# Mutating an antibody Fv against ribosomal silencing factor RsfS

The starting design is an antibody Fv modelled against the ribosomal silencing factor RsfS from Clostridia, with loops from both its heavy chain (HC) and light chain (LC) resting on the target. All structures and outcomes here come from calculation, not from measured binding.

Target sequence: MTPEQTLEAIVRAADSKKARDITAIRVFEQTTLTDYFVVMTGTSTTHIRALSEEIELKLKREHEVVPHHIEGITSNWILMDYTSVVVHIFLEEARELYAIERLWSDAQKVDVEPYLVKKEEEAK

Starting design: VH: QVQLVQSGAEVKKPGASVKVSCKAFGYTFTSYIMHWVRQAPGQGLEWVGWILPRRGDTRYAQKFQGRVTMTRDTSISTAYMELSRLRSDDTAVYYCARNTVIYFFELDSWGQGTMVTVSS VL: DIQMTQSPSSVSASVGDRVTIACQASQYIYDPLNWYQQRPGKAPQLLIYKASNLQSGVPSRFSGSGSGTDFTLTINSLQPEDFATYYCQQDNGLPLTFGGGTKLEIK

The two are predicted to dock like this:
Amino acid sequence: MTPEQTLEAIVRAADSKKARDITAIRVFEQTTLTDYFVVMTGTSTTHIRALSEEIELKLKREHEVVPHHIEGITSNWILMDYTSVVVHIFLEEARELYAIERLWSDAQKVDVEPYLVKKEEEAK
Amino acid sequence: QVQLVQSGAEVKKPGASVKVSCKAFGYTFTSYIMHWVRQAPGQGLEWVGWILPRRGDTRYAQKFQGRVTMTRDTSISTAYMELSRLRSDDTAVYYCARNTVIYFFELDSWGQGTMVTVSS
Amino acid sequence: DIQMTQSPSSVSASVGDRVTIACQASQYIYDPLNWYQQRPGKAPQLLIYKASNLQSGVPSRFSGSGSGTDFTLTINSLQPEDFATYYCQQDNGLPLTFGGGTKLEIK
């Protein structure tokens, strides 16, 4: 898969499990570490673990892609290294503390809206 | 190979300032956070602060607010720490240490240290 | 600030012994706790990150465990080169804080 196809698959999986504030950052012009960062917020340690599991499951099932490394499964922050794409799943407080978006604030953001699942009509 | 090379030892009088440099080799300087940590003789490690080299943003431990300034020159991959109004209890080895962007806040590479001696 | 309390402050042990060093946080932290080894006259070196992950090149006789407030570093089968001071460090919040250190002396 291309880095962009990997990015799309990750965002779709995360959104289907209700990840909040999904941000994708194109960094291949700024660093050799990876091509993209994908950053998102979960509401609890159980939720960020569920996000990680859903991403891993869907990428393996639908694309036969597995991560090179997963870090922090019991933490307030989970990292999934797909080589060309590095996923960061944070609790809100950790997202602010680690400042990864601030480090890359002048890098190009990727428009992820086309990858988001349309929300069902909210109950009144 | 990642390497952080610091400036040489300094002897200063109380009230003076010192500026320590840390030159980075073997990696993209602007992709990592640079920390400064000090160690008084025979004592433990104390975090001074960090700088985001890409934009120059800083965070300092409260103890050092108003006395420390961290800067960098990205054209030569060098970070700086300046400590003013030196006191004898600022006598310490000052280390720069790098923080990987993938696994934040573990200090995976350290400079050799710069001894700063403050004596009257 | 999160205070890190290490114990013991020093330990004397023989080659081949198992040594356990404890680190306690003053408040709950998840597992962003790191361990460093500092040999005399040298800069610290990262041993373990996020409580239990060995840094590349670190011998498997080192292990870390714990979460919340209580963390341990264990050295199985102590070697002569393990004579050093060991520090824990939390990265759950700023400022980053270190334990007071444990000096390991080989008898």
């Amino acid at each position: 898969m291309t880095p962009e196809q990997t990015l799309e698959a990750i965002v779709r999986a995360a959104d289907s499990k209700k990840a909040r504030d999904i941000t994708a950052i194109r960094v291949f012009e700024q660093t050799t570490l990876t091509d993209y960062f994908v950053v998102m917020t979960g509401t609890s340690t159980t939720h960020i673990r569920a996000l990680s599991e859903e991403i891993e499951l869907k990428l393996k099932r639908e694309h036969e892609v597995v991560p090179h490394h997963i870090e922090g499964i019991t933490s307030n922050w989970i990292l999934m290294d797909y080589t060309s794409v590095v996923v960061h799943i944070f609790l809100e407080e950790a997202r602010e503390l680690y400042a990864i978006e601030r480090l890359w604030s002048d890098a190009q953001k990727v428009d992820v809206e086309p990858y988001l699942v349309k929300k069902e009509e909210e109950a009144k | 190979q990642v390497q952080l090379v610091q400036s040489g030892a300094e002897v200063k009088k109380p009230g003076a300032s010192v500026k320590v440099s840390c030159k980075a080799f073997g990696y993209t300087f602007t992709s990592y956070i640079m920390h400064w940590v000090r160690q008084a003789p025979g004592q433990g490690l104390e975090w001074v602060g960090w700088i985001l080299p890409r934009r120059g943003d800083t965070r300092y431990a409260q103890k050092f607010q108003g006395r420390v300034t961290m800067t960098r020159d990205t054209s030569i991959s060098t970070a700086y720490m300046e400590l003013s109004r030196l006191r004898s209890d600022d006598t310490a080895v000052y280390y720069c240490a790098r923080n990987t962007v993938i696994y934040f806040f573990e200090l995976d590479s350290w400079g050799q240290g710069t001894m700063v001696t403050v004596s009257s | 600030d999160i205070q890190m309390t290490q114990s013991p402050s020093s330990v004397s042990a023989s080659v081949g012994d198992r040594v356990t060093i404890a680190c306690q946080a003053s408040q709950y932290i998840y597992d962003p706790l790191n361990w460093y080894q500092q040999r005399p006259g040298k800069a610290p070196q990262l041993l373990i990150y996020k409580a239990s992950n060995l840094q590349s090149g670190v011998p498997s006789r080192f292990s870390g465990s714990g979460s919340g407030t209580d963390f341990t570093l264990t050295i199985n089968s102590l070697q002569p080169e393990d004579f050093a001071t060991y520090y824990c460090q939390q990265d759950n919040g700023l400022p980053l804080t270190f334990g007071g250190g444990t000096k390991l002396e080989i008898k």

Numbering is sequential along each chain and follows no antibody scheme.

In CDR-H1, HC Ser31 hydrogen-bonds to target Thr31, and HC Tyr32 lies against target Leu33. In CDR-H2, HC Leu52 meets target Leu103, HC Arg54 forms a salt bridge with target Asp106, and HC Arg55 hydrogen-bonds to target Ser105. CDR-H3 covers a largely hydrophobic surface formed by target Trp77, Leu79, Tyr98 and Leu103. LC Tyr30 and Asp31 sit at the polar target loop running from Thr74 to Asn76, while LC Leu94 touches target Leu97.

Each round mutates the parent sequence, meaning the highest-ranked design so far.

## Round 1: HC L52F

HC L52F, in CDR-H2, is predicted to improve binding. The leucine contacts only target Leu103, whereas the phenylalanine keeps that contact and also reaches neighbouring Trp104. The larger, flat side chain probably covers this hydrophobic stretch of helix more fully. Elsewhere, LC Tyr30 gains contact with target Leu91, and HC Glu106 comes near the like charge of target Glu71. The mutation enters the parent sequence.

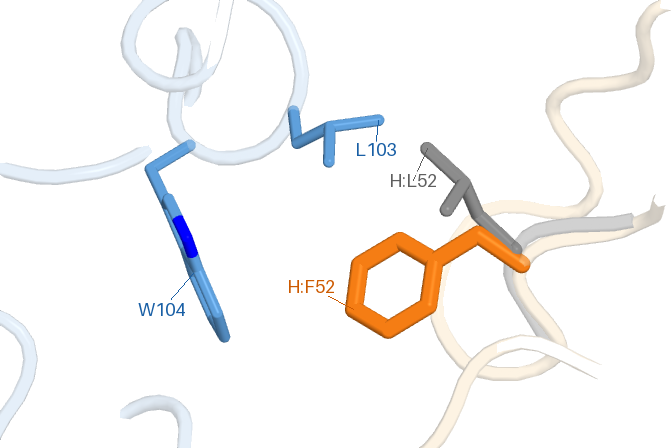
HC L52F beside target Leu103 and Trp104, with the old binder laid onto the new pose, the old side chain in gray, the new one in orange and target residues in blue. Throughout, dashed lines are the polar contacts of just the one model drawn; the description keeps to bonds found in a majority of the models.

## Round 2: HC S31D and F104G

The pair HC S31D in CDR-H1 and HC F104G in CDR-H3 is favored by the calculation. Like the serine, HC Asp31 hydrogen-bonds to target Thr31 and rests against Leu33. HC Phe104 lies against target Trp77 and Tyr98, which the glycine only grazes. LC Asp91 gains a hydrogen bond to target Tyr98, and LC Tyr30 loses contact with target Ser75.

Removing the ring may relieve crowding or let the loop settle differently, but neither mutation is tested alone, so neither can take the credit. Both are carried forward.

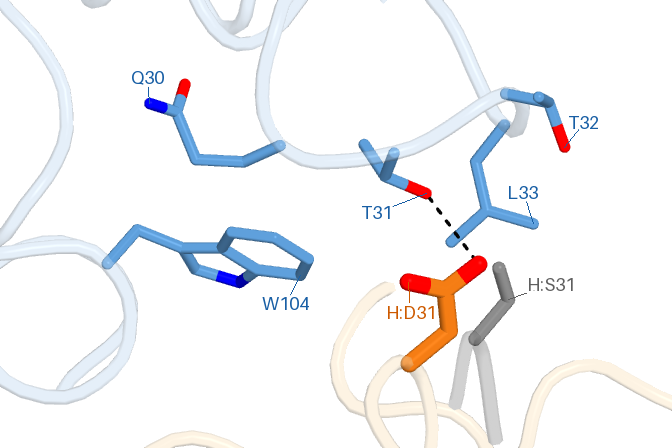
HC S31D with target Gln30, Thr31, Thr32, Leu33 and Trp104.

## Round 3: HC W50V

HC W50V, in CDR-H2, ranks far lower than the parent sequence. The tryptophan leans on target Leu103, while the much shorter valine makes no lasting contact with the target. HC Phe52 and Val101 also lose target Trp104, and LC Tyr49 loses target Glu71. This suggests that the indole both covers the helix and supports the binder side chains around it. HC Trp50 stays.

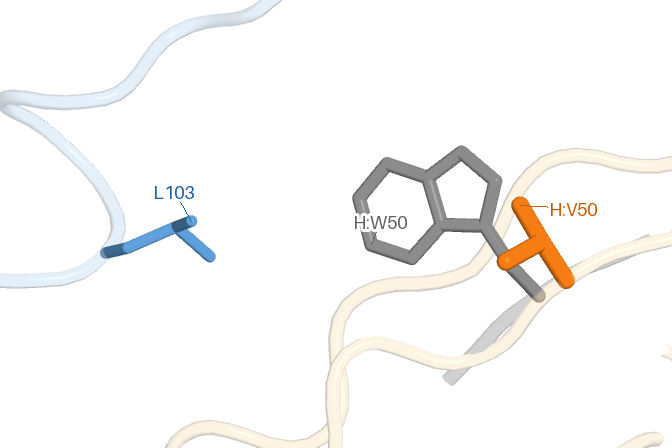
HC W50V next to target Leu103.

## Round 4: HC I102N

The calculation strongly disfavors HC I102N in CDR-H3. The isoleucine sits among target Leu33, Phe37, Leu79 and His88, a mostly nonpolar pocket. With asparagine, the complex cannot be modelled reliably, so its new contacts are unknown. A likely explanation is the cost of burying a polar amide where a branched hydrocarbon fits. The parent sequence is unchanged.

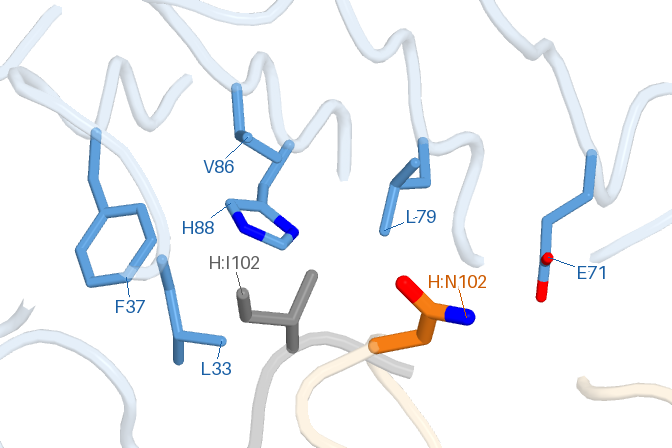
HC I102N laid onto the earlier design's pose, among target Leu33, Phe37, Glu71, Leu79, Val86 and His88.

## Round 5: HC Y32F and V101Y

Together, HC Y32F in CDR-H1 and HC V101Y in CDR-H3 are expected to hurt binding badly. In the parent sequence, HC Tyr32 only brushes target Leu33, while HC Val101 nestles against target Leu103 and Trp104. The variant has no dependable placement on the target. Tyrosine may be too bulky for the valine's space, although losing the hydroxyl at HC position 32 could also matter. Neither mutation is kept.

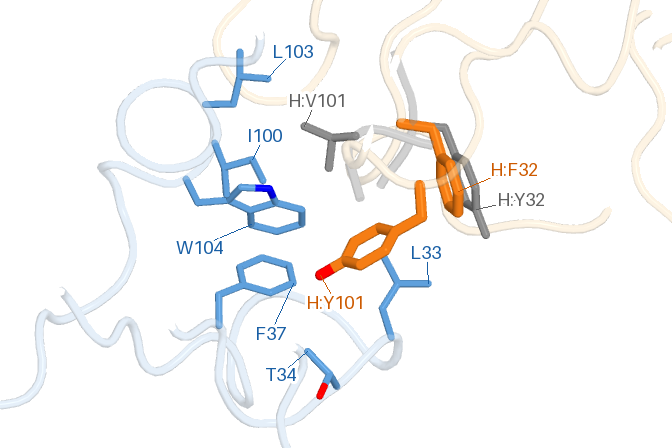
HC V101Y and Y32F laid onto the earlier design's pose, near target Leu33, Phe37, Ile100, Leu103 and Trp104.

## Round 6: LC Y30E and D31Y

With LC Y30E and D31Y in CDR-L1, the Fv is predicted to bind much more weakly. LC Tyr30 spans target Thr45, Asn76 and Leu91, whereas the glutamate touches only Ser75. LC Asp31 hydrogen-bonds to target Thr74 and Ser75, whereas the tyrosine merely rests on Thr74. Hydrogen bonds from LC Asp91 to target Tyr98 and from LC Asn92 to target Asn76 also disappear, though HC Arg59 gains one to the backbone of target Leu97.

Reversing the order of aromatic and acidic side chains seems to separate each from its suitable partners. Both mutations are dropped.

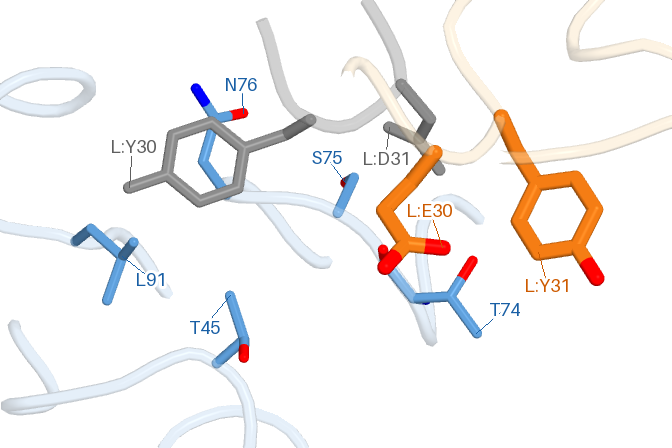
LC D31Y and Y30E with target Thr45, Thr74, Ser75, Asn76 and Leu91.

## Round 7: HC F52L and LC L94I

HC F52L, combined with LC L94I in CDR-L3, ranks lower. Leucine at HC position 52 keeps target Leu103 but gives up Trp104, and HC Trp50 loses its own contact with target Leu103. At LC position 94, either isomer touches target Leu97. Since round 1 isolates the opposite change at HC position 52, losing the ring is the likelier cause. The parent sequence stands.

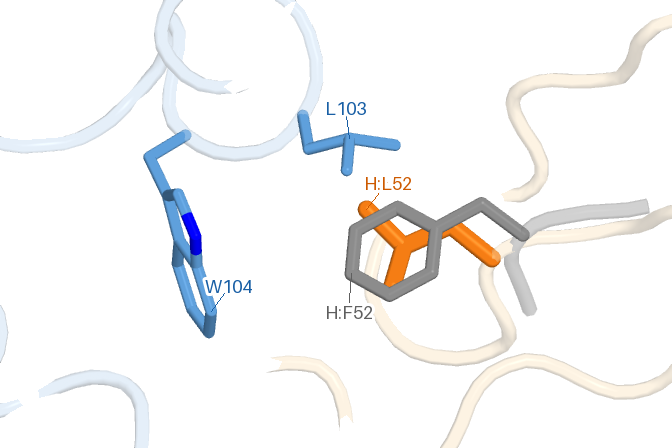
HC F52L beside target Leu103 and Trp104.

## Round 8: HC D31L and Y103I

HC D31L in CDR-H1 and HC Y103I in CDR-H3 are predicted to impair binding severely. In the parent sequence, HC Asp31 hydrogen-bonds to target Thr31 and touches Leu33, and HC Tyr103 lies over target Leu79. The calculation finds no trustworthy arrangement for the variant. A leucine side chain cannot make that hydrogen bond, and isoleucine lacks the ring's reach, so either loss could be responsible. The pair is set aside.

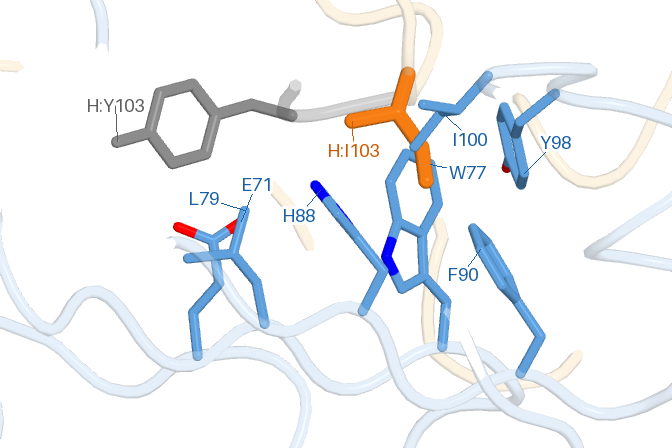
HC Y103I laid onto the earlier design's pose, near target Glu71, Trp77, Leu79, His88 and Tyr98.

## Round 9: LC P32N

LC P32N, in CDR-L1, is expected to help binding. The proline only skims target Ser75, Asn76 and Tyr98, while the asparagine hydrogen-bonds to Asn76. HC Tyr103 now also lies against target Trp77 and hydrogen-bonds to its backbone, and HC Glu106 is no longer close to target Glu71. In exchange, LC Asp31 loses its bond to target Thr74, and HC Ile102 loses target Phe37.

An amide plausibly suits this polar loop better than proline, and the CDR-H3 adjustments may add to the gain. LC Asn32 joins the parent sequence.

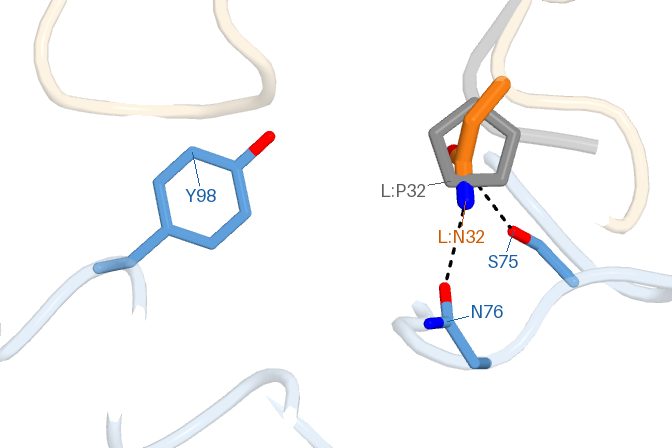
LC P32N with target Ser75, Asn76 and Tyr98.

## Round 10: HC R59L and Y103K

HC R59L in CDR-H2, made alongside HC Y103K, is disfavored by the calculation. HC Arg59 has only a marginal contact with target Leu97, and the leucine has none that persists. HC Tyr103 engages target Glu71, Trp77 and Leu79, but the lysine hardly reaches them and lacks the bond to the Trp77 backbone. HC Ile102 and Phe105 also lose target Leu79 and Leu97, respectively.

New polar contacts, including a salt bridge from HC Arg55 to target Asp106, apparently do not offset the looser CDR-H3 fit, though the mutations' effects cannot be separated. Neither is retained.

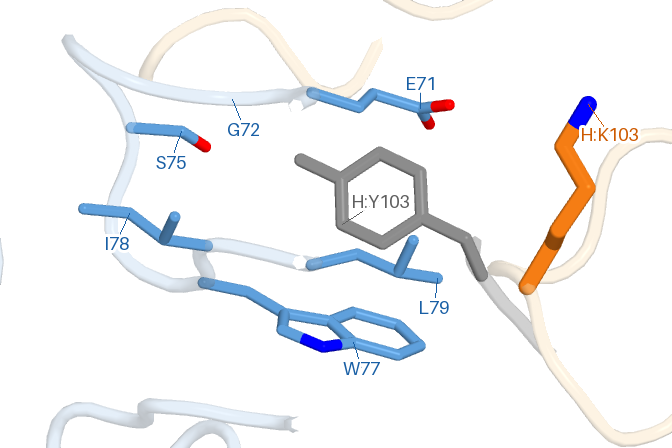
HC Y103K among target Glu71, Gly72, Ser75, Trp77, Ile78 and Leu79.

## Round 11: HC F52Y and Y103R

The variant carrying HC F52Y and Y103R is predicted to bind more weakly. HC Tyr52 keeps target Leu103 but loses Trp104. HC Arg103 forms a salt bridge with target Glu71 and still touches Leu79, yet gives up both the packing and the backbone bond at Trp77. HC Ile102 and Phe105 again lose target Leu79 and Leu97.

Charge pairing may be a poor substitute for the ring at HC position 103, but the added hydroxyl at position 52 could share the blame. The parent sequence remains as it is.

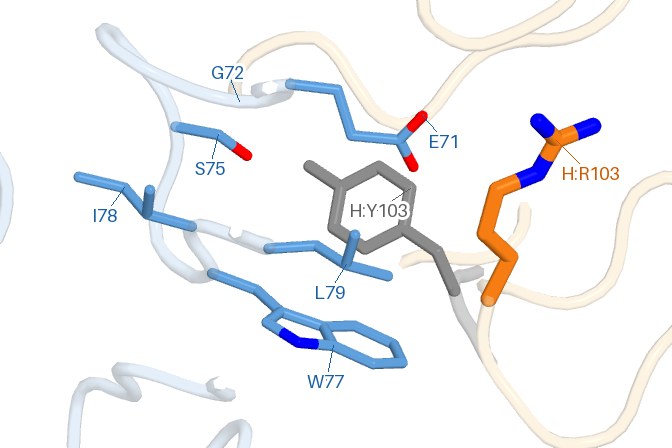
HC Y103R among target Glu71, Gly72, Ser75, Trp77, Ile78 and Leu79.

## Round 12: HC R55L and LC L96F

With HC R55L in CDR-H2 and LC L96F in CDR-L3, the Fv is predicted to bind more tightly. HC Leu55 trades the arginine's hydrogen bond to target Ser105 for close contact with Ser105 and Asp106. LC Leu96 has no stable target contact, whereas the phenylalanine reaches target Leu97. HC Asp57 also settles against target Arg102, and HC Phe105 against target Trp77.

Closer packing at either site could explain the result. Both mutations pass into the parent sequence.

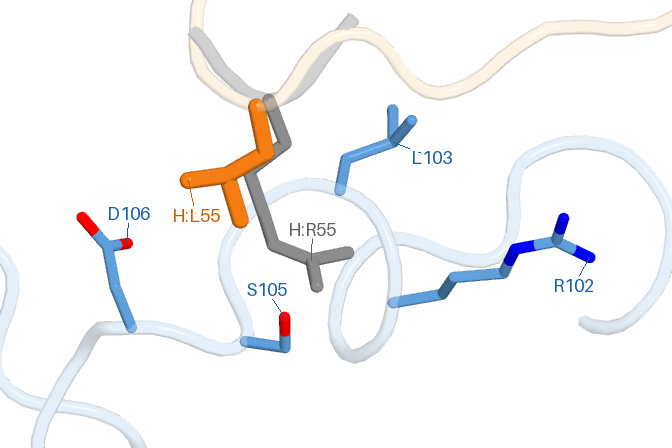
HC R55L with target Arg102, Leu103, Ser105 and Asp106.

## Round 13: HC L55P and T58N

HC L55P and T58N, both in CDR-H2, rank lower. Proline gives up the leucine's contacts with target Ser105 and Asp106 and only glances off Leu103. The threonine's faint contact with target Arg102 fades with asparagine. Although HC Arg54 gains packing against target Asp106, the lost coverage, or proline's constraint on the loop, may outweigh it. Both mutations are discarded.

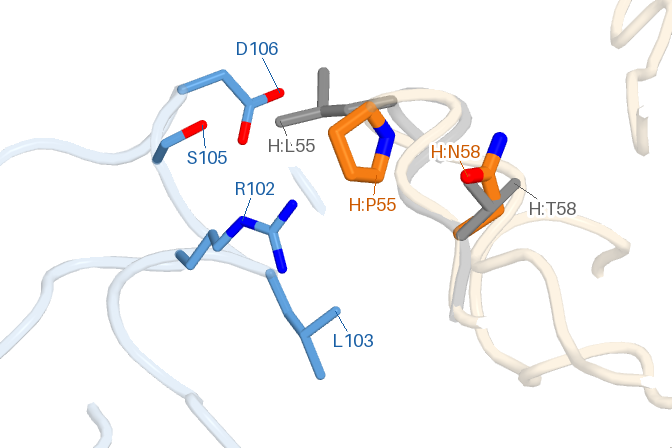
HC L55P and T58N with target Arg102, Leu103, Ser105 and Asp106.

## Round 14: HC R54M

HC R54M, in CDR-H2, is heavily disfavored by the calculation. The arginine lies along target Gln30 and Trp104, hydrogen-bonds to the Gln30 backbone and forms a salt bridge with Asp106. The position of the methionine variant on the target is too uncertain to assign contacts. Methionine is long and flexible but has neither the charge nor the hydrogen-bond donors, which suggests that the guanidinium group anchors this loop. HC Arg54 is retained.

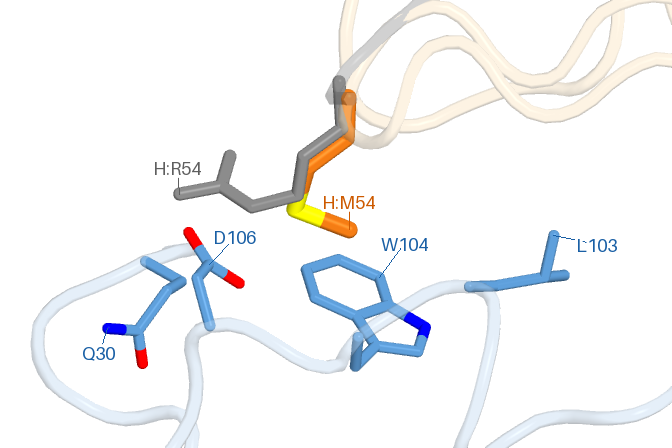
HC R54M laid onto the earlier design's pose, beside target Gln30, Leu103, Trp104 and Asp106.

## The resulting design

The best design overall is the one from round 12, carrying HC S31D, L52F, R55L and F104G with LC P32N and L96F. It ranks far higher than the starting design, and its interface is predicted with confidence.

Final sequence: VH: QVQLVQSGAEVKKPGASVKVSCKAFGYTFTDYIMHWVRQAPGQGLEWVGWIFPRLGDTRYAQKFQGRVTMTRDTSISTAYMELSRLRSDDTAVYYCARNTVIYGFELDSWGQGTMVTVSS VL: DIQMTQSPSSVSASVGDRVTIACQASQYIYDNLNWYQQRPGKAPQLLIYKASNLQSGVPSRFSGSGSGTDFTLTINSLQPEDFATYYCQQDNGLPFTFGGGTKLEIK

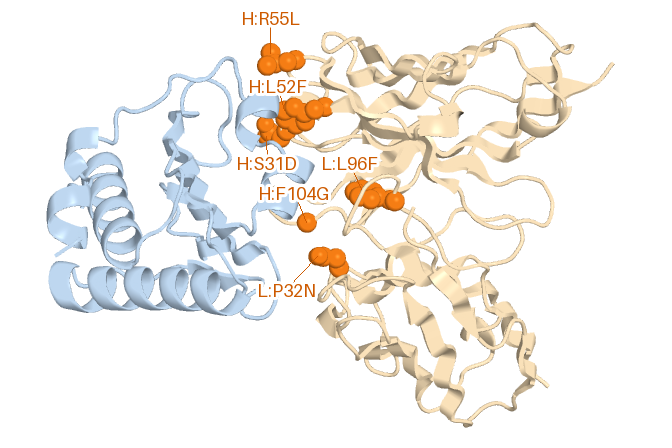
The whole final complex, with the target in pale blue, the binder in pale orange and side chains that differ from the start as orange spheres.

## What RsfS wants from a binder

The predictions favor a hydrophobic centre supplied by CDR-H3. HC Ile102 provides a nonpolar side chain for target Leu33 and Leu79, while aromatic HC Tyr103 and Phe105 cover target Trp77, Leu79, Leu97 and Tyr98. Compact residues at HC positions 101 and 104 appear suitable, though that evidence comes from paired mutations.

Around target Leu103 and Trp104, the calculation prefers tryptophan at HC position 50, phenylalanine at 52 and arginine at 54, the last pairing with target Asp106. At the polar target loop holding Ser75 and Asn76, it favors the short hydrogen-bonding side chains of LC Asp31 and Asn32 beside the ring of LC Tyr30. HC Asp31, HC Leu55 and LC Phe96 complete the favored set, each supported only as part of a pair.

The predictions argue against a polar amide at HC position 102, shrinking HC Trp50 or Phe52, and removing the charge of HC Arg54. Less directly, they also warn against replacing HC Tyr103 with an aliphatic or basic residue, putting proline at HC position 55, and exchanging the aromatic and acidic positions of CDR-L1.